Side-chain requirements of a minibinder against a putative prophage repressor

The target is a putative prophage repressor from Vibrionaceae, possibly one domain of the full protein.

Target sequence: MKTIEEVRLLNARTLLARYKTLSEFANVLDRSATQISRVMGKNPTKTIGSKLARHIERCTSMQTGWLDLDHSRATNTVDQKEAYSPTTTPVREVPIISWVQASIFCCSEPQVIPANSEMIFCPTLGASERTFALRVVGDSMTNPYGRSYPEGTIIFVDPLKEASVGKRVLAKTIKGHTFKQLAENEYGEKYLKPLNPSYRPILEDGIEVCGVVIGSYNPE

Starting binder, a helical minibinder of 66 residues: NEIDVEKMSTEELKRYMMELVKENEENEESIHLFSRLFSELKKRRGDDPESFKEFIDEIFEVLEEQ

Computed backbone of the complex, before any changes:
């Protein structure tokens, strides 16, 4: 029987193996290579505590608690016993970011998520590791007749999903970043459509889609 | 009518962006204004890439304090 510390070390080393170097993994974790070497290097002198374990899971897009489960028992065609989940991508915990962060991240900057970010489970299976959450601001996506995203709704945005007409997207326009539906007129020209009929469509060249909304959660 | 971000100096851009971050108001107007200011600052990144990185780090430090 393995201790929790031994299980965490084995799992952390499994994640480390995805990267070329310990330094690369440390950079992903927003930690120094020295700190990471001390907990999961060749001769660890420190154990992985609960706070660091949760942090590693968030940075590597693993399910909360993944580091604490003994995956070494999965030795056959049936996947990890603890989950005994049918081969689905784990439910991801994603950061809730601000619109300032979204503006910086979208389309150009490497995604750096503060370690103390508020986290929420993404209810949509298959969310990429780069998925993040935003709170809807304003009422341009509030629709009394059908699909609606009132102010305060949490939307889950996946930058790696391919955008297509009819999807809700986070997009950059000449006037700034916005949450709208991607639409196409009868001439094949793409535009951004608010779901609220009181708002006008955004018609401009060079609309840049930053990510596709793959789900939403409307908190109380 | 609207602020012409292209006419603002780089230091003015940074100051206004930091004011928006510190005010921490997320309404459509503030979001759009920040996005326009950032887009202009990013166009100028090549003039002083280290200063750009330092400013981004400053923004994240303020965000973490909130």

The site combines a largely hydrophobic helical stretch of the target (W99 to F105) with neighbouring loops bearing E109, P114 and V137, and the segment from K172 to H177. The binder meets it mainly through helices 2 and 3. All structures and binding effects described here are model predictions, and experiments might show otherwise. Each trial mutates the parent sequence, meaning the best design so far, which is retained unless a replacement is stated.

1. With V21Y, predicted binding is greatly weakened relative to the parent sequence. In helix 1 of the binder, V21 packs against target V100, whereas the tyrosine variant cannot be placed with confidence. The aromatic ring is probably too large for a space that suits valine.

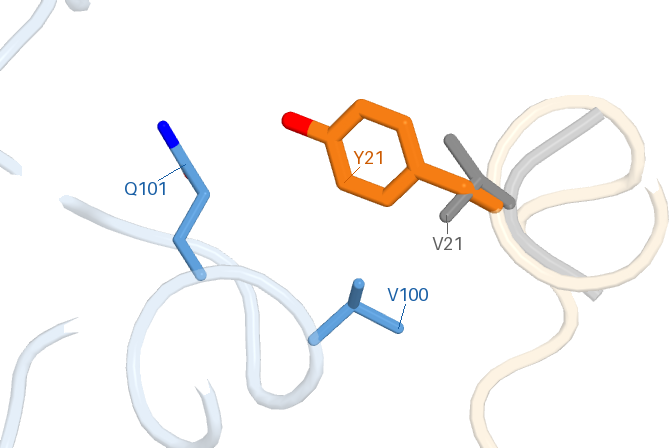
V21Y near target V100 and Q101, with the old side chain in gray, the new one in orange and target residues in blue. The close-ups each come from a single predicted structure, whose polar contacts are dashed; the discussion ignores those that don't recur across predictions.

2. F60M roughly matches the parent sequence in predicted binding. The phenylalanine in helix 3 rests on target Q101, I104 and F105; methionine keeps Q101, releases the other two and reaches P114. A flexible hydrophobic chain apparently finds enough alternative packing to compensate.

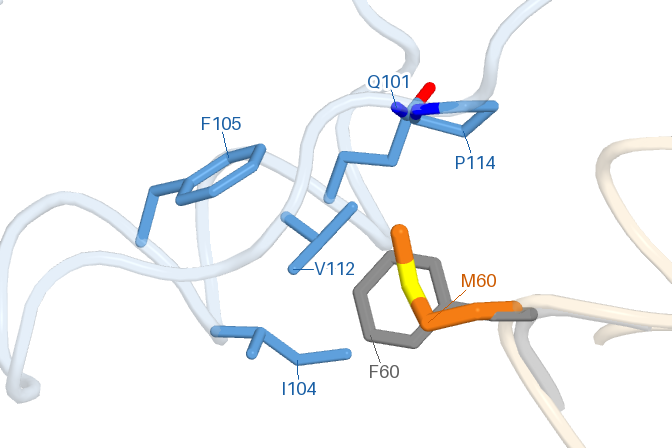
F60M with target Q101, I104, F105, V112 and P114.

3. As a variant of the parent sequence, E28M/I31S is predicted to be a far weaker binder. In helix 2, E28 lies against target G138 and I31 against W99 and V137, but the variant has no reliable pose. Serine would cover that hydrophobic patch poorly, although its effect cannot be separated from that of methionine.

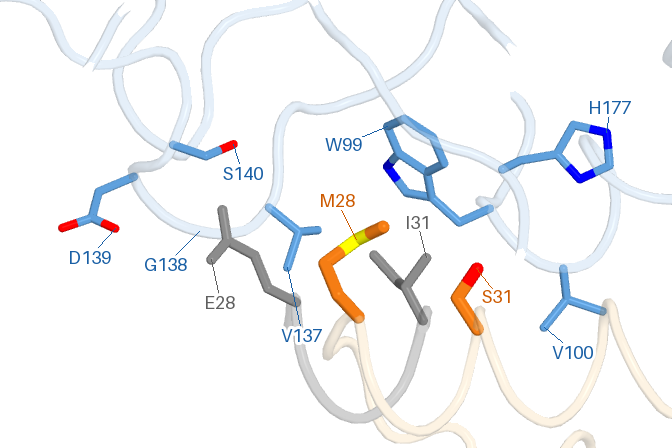
E28M/I31S with target W99, V100, V137, G138, D139, S140 and H177.

4. For I31R/F38E/F52L, computed binding falls sharply. Charges replace I31, on target W99 and V137, and F38, on target S103 and I104, while F52 of helix 3 had only grazed target E109. No dependable complex emerges. Burying charge against nonpolar surface is a plausible cause, though no mutation is isolated.

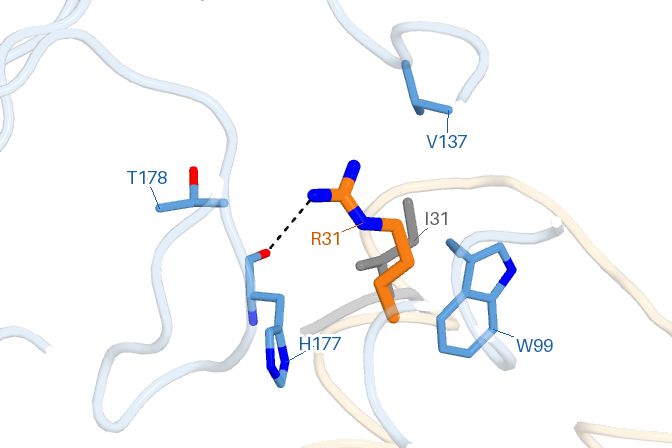
I31R with target W99, V137, H177 and T178.

5. L20I/E64A outperforms the parent sequence in predicted binding and replaces it. Position 20, in helix 1, has no lasting target contact with either residue. Near the end of helix 3, E64 packs on target P114, whereas A64 forms a backbone hydrogen bond to target N116; binder F60 meanwhile loses target Q101. The smaller side chain may permit a closer approach, but L20I could also contribute.

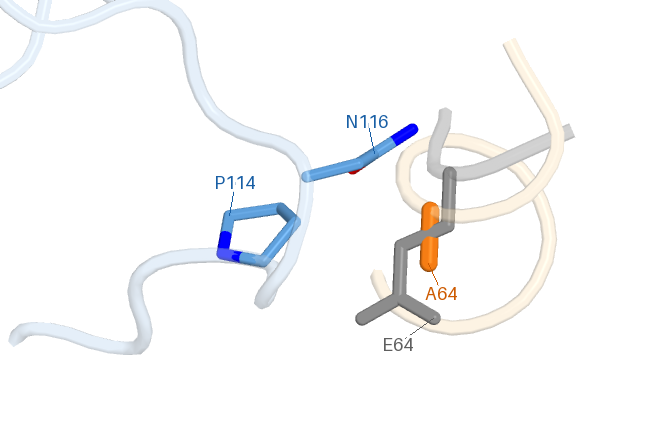
E64A with target P114 and N116.

6. E6K is expected to bind about as well as the parent sequence. Neither residue at this loop position engages the target steadily, which probably explains why reversing the charge matters little. Elsewhere, binder F60 regains target Q101.

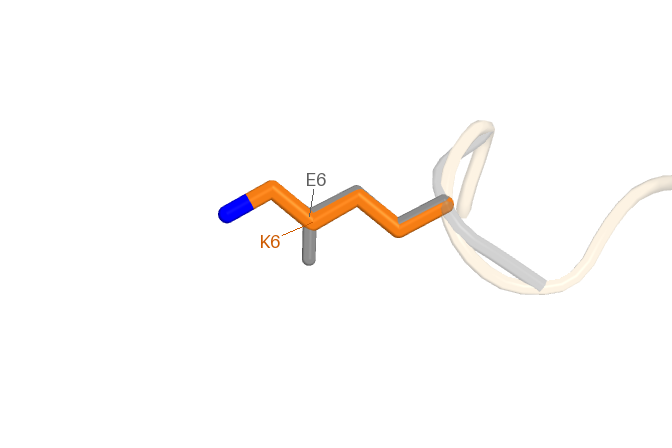
E6K, with the old binder overlaid on the new pose and no target residue near enough to draw.

7. With N27Y, predicted binding is essentially unchanged. In the loop before helix 2, asparagine and tyrosine both merely brush target V137, so the ring appears to add no useful packing.

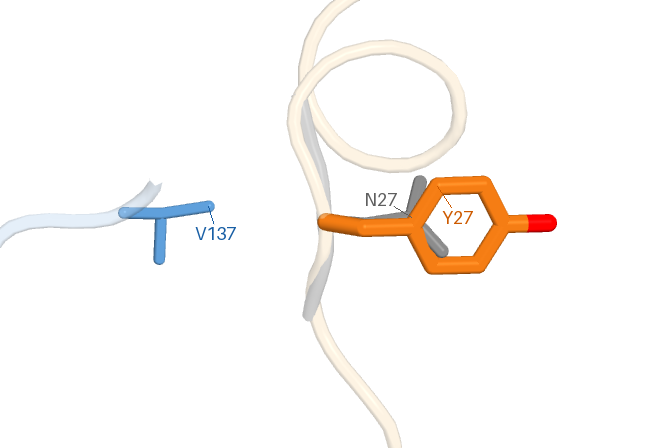
N27Y beside target V137.

8. N27Q underperforms the parent sequence in predicted binding. Glutamine lengthens the side chain by a methylene and keeps the same marginal contact with target V137. The contacts do not explain the loss, and bulk alone is unlikely to, since tyrosine is tolerated.

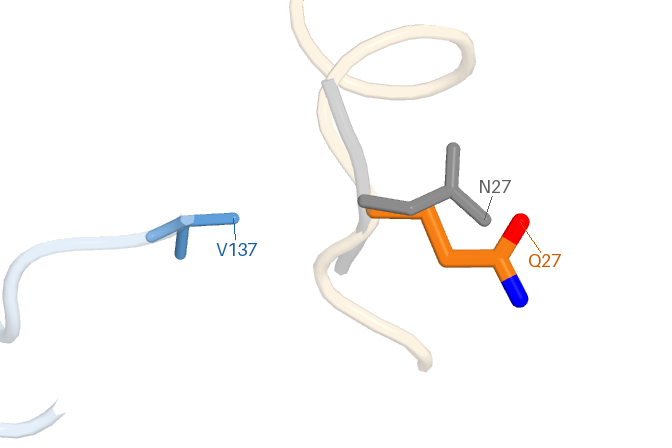
N27Q beside target V137, with the old binder overlaid on the new pose.

9. K42H is predicted to be a stronger binder and becomes the parent sequence. In helix 2, K42 hydrogen-bonds to the backbone of target C107 and forms a salt bridge with target E109. Histidine keeps the backbone bond, hydrogen-bonds to E109 and packs against both residues. Binder I59 gains target I104, while binder E28 loses target V137 and binder R45 loses its salt bridge to E109. A compact polar ring seems to suit this edge better than a flexible charge.

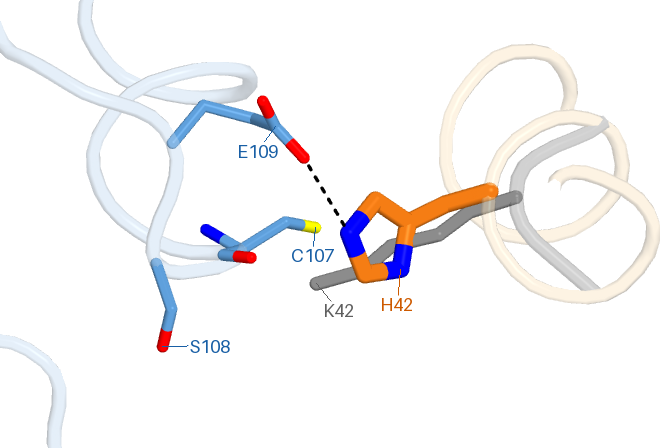
K42H with target C107, S108 and E109.

10. For S39T/F52Y, computed binding stays about level. The tyrosine hydroxyl adds a hydrogen bond to the existing packing on target E109, but T39 in helix 2 loses the serine's bond to target K172. Binder H42 also loses its bond to E109, and hydrophobic contacts shift elsewhere. These gains and losses may cancel.

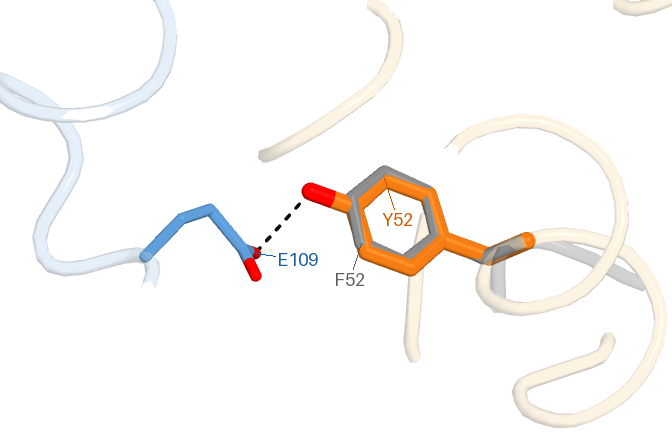
F52Y beside target E109, with the old binder overlaid on the new pose.

11. N27T/S39T/F52Y surpasses the parent sequence in predicted binding, and all three mutations are carried forward. Again, Y52 bonds to target E109 and T39 gives up the bond to target K172. Since only N27T distinguishes this variant from that of trial 10, it appears to tip the balance in this background. Like asparagine, threonine scarcely reaches target V137, so its own contacts do not explain the benefit.

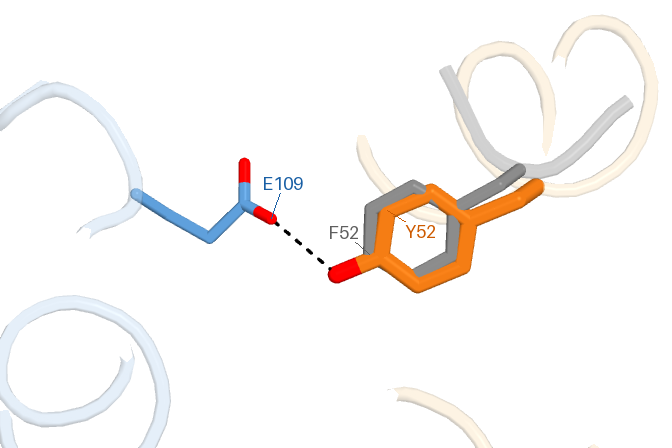
F52Y beside target E109.

12. I56V is expected to be about as effective a binder as the parent sequence. In helix 3, isoleucine has no steady target contact and valine only skims target I104. Binder I59 gains I104 as binder F38 loses target S103, suggesting a minor adjustment of packing.

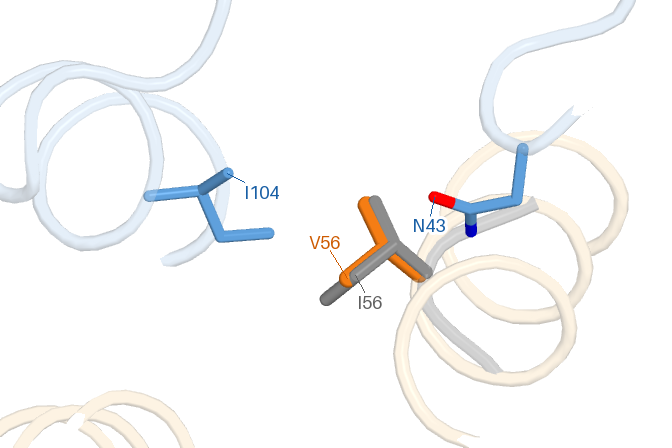
I56V with target N43 and I104, with the old binder overlaid on the new pose.

13. With I56V/F60M, predicted binding is largely unchanged. V56 again skims target I104, while methionine keeps the phenylalanine's contacts with target Q101 and F105 but loses I104 and V112. Binder F38 loses target S103, and binder E28 approaches the like charge of target D139. As in trial 2, position 60 seems not to require an aromatic ring.

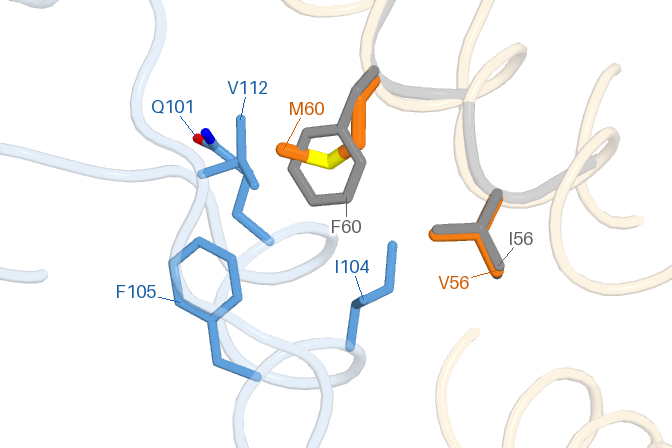
I56V/F60M with target Q101, I104, F105 and V112, with the old binder overlaid on the new pose.

14. E26Q/R36K falls short of the parent sequence in predicted binding. In the loop, E26 accepts hydrogen bonds from the backbone of target W99 and V100; glutamine still packs on S98 and W99 but bonds only to W99. In helix 2, lysine packs on target K175 as arginine does. A carboxylate may suit these backbone amides better, though R36K could share responsibility.

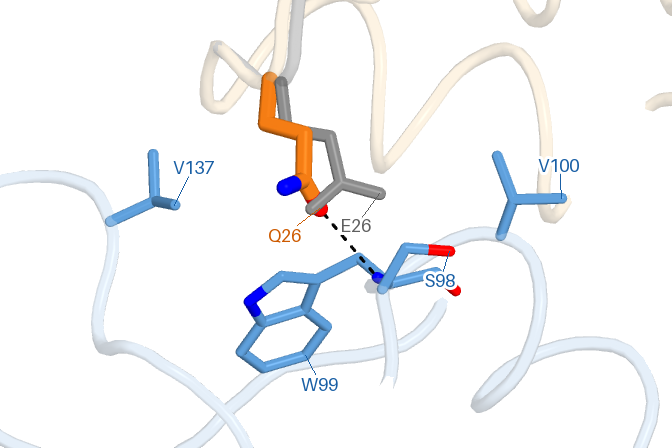
E26Q with target S98, W99, V100 and V137.

15. F34M/Y52K is predicted to be a much weaker binder than the parent sequence. In helix 2, F34 spans target V100, S103 and I104, whereas methionine reaches only V100. Lysine loses the tyrosine's packing and hydrogen bond with target E109 despite its complementary charge, and binder F38 and I56 meet E109 instead. Either mutation could account for much of the decline.

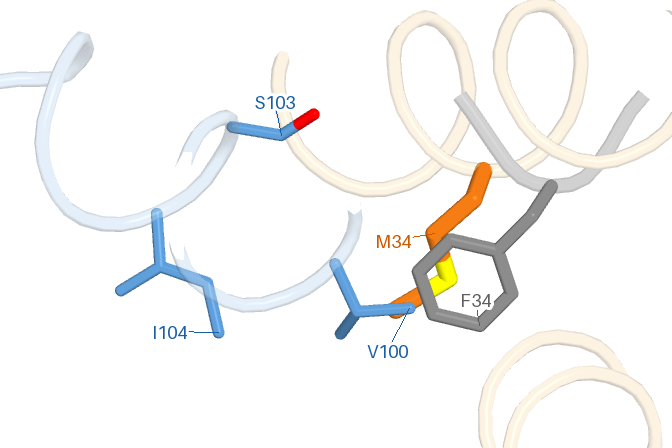
F34M with target V100, S103 and I104.

16. For T27I/R36Q, computed binding is weakened. Isoleucine, like threonine, hardly meets target V137. Glutamine retains the arginine's packing on target K175 and adds a hydrogen bond to its backbone, while binder A64 loses target P114. The contacts give no clear explanation, but the added bond does not ensure a gain.

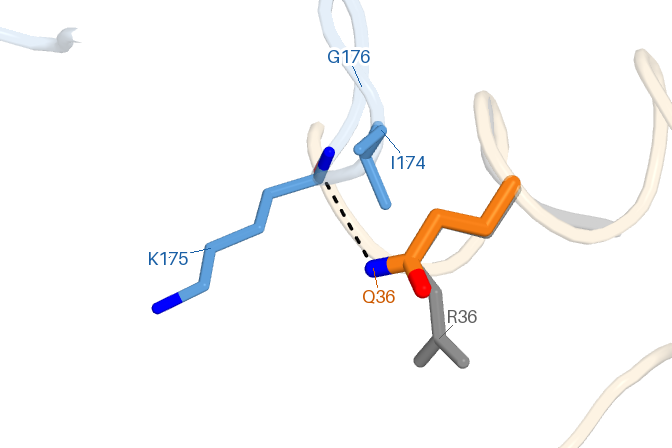
R36Q with target I174, K175 and G176.

17. I31L/F34V/F60L greatly underperforms the parent sequence in predicted binding. The original residues cover target W99 and V137 (binder I31), V100, S103 and I104 (binder F34), and Q101, I104, F105 and V112 (binder F60). The variant has no trustworthy pose although every replacement is hydrophobic, suggesting that size and shape matter for at least one position.

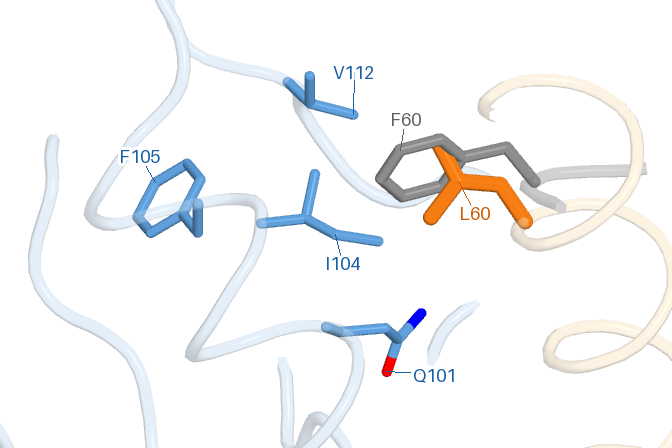
F60L with target Q101, I104, F105 and V112.

The best design is that of trial 11, carrying L20I/N27T/S39T/K42H/F52Y/E64A. Its interface is modelled with confidence, and its predicted binding is far better than that of the starting design.

Final sequence: NEIDVEKMSTEELKRYMMEIVKENEETEESIHLFSRLFTELHKRRGDDPESYKEFIDEIFEVLAEQ

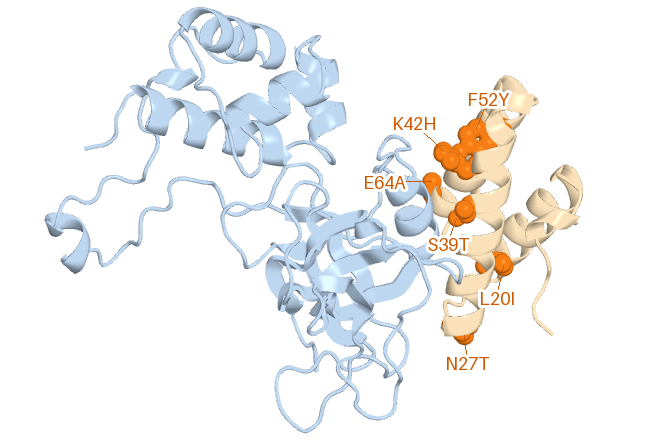
The final complex, with the target in pale blue, the binder in pale orange and side chains that differ from the start as orange spheres.

The predictions favor close hydrophobic packing over target W99, V100, I104, F105 and V137. On the binder, this means a small side chain such as valine at 21, isoleucine at 31, phenylalanines at 34 and 38, and phenylalanine or methionine at 60. Around this core, they favor E26 against the target's W99 and V100 backbone, R36 beside target K175, H42 on target C107, Y52 on target E109 and A64 near target P114 and N116. Binder S35, never varied, hydrogen-bonds to target H177, and threonine is favored at binder position 27 for reasons that remain unclear.

The predictions disfavor an aromatic ring at binder position 21, glutamine at 27, and combinations that put polar or charged residues at 31 and 38 or shrink F34. Most of these preferences rest on mutations made together, so they are firmer for the sets tested than for individual residues.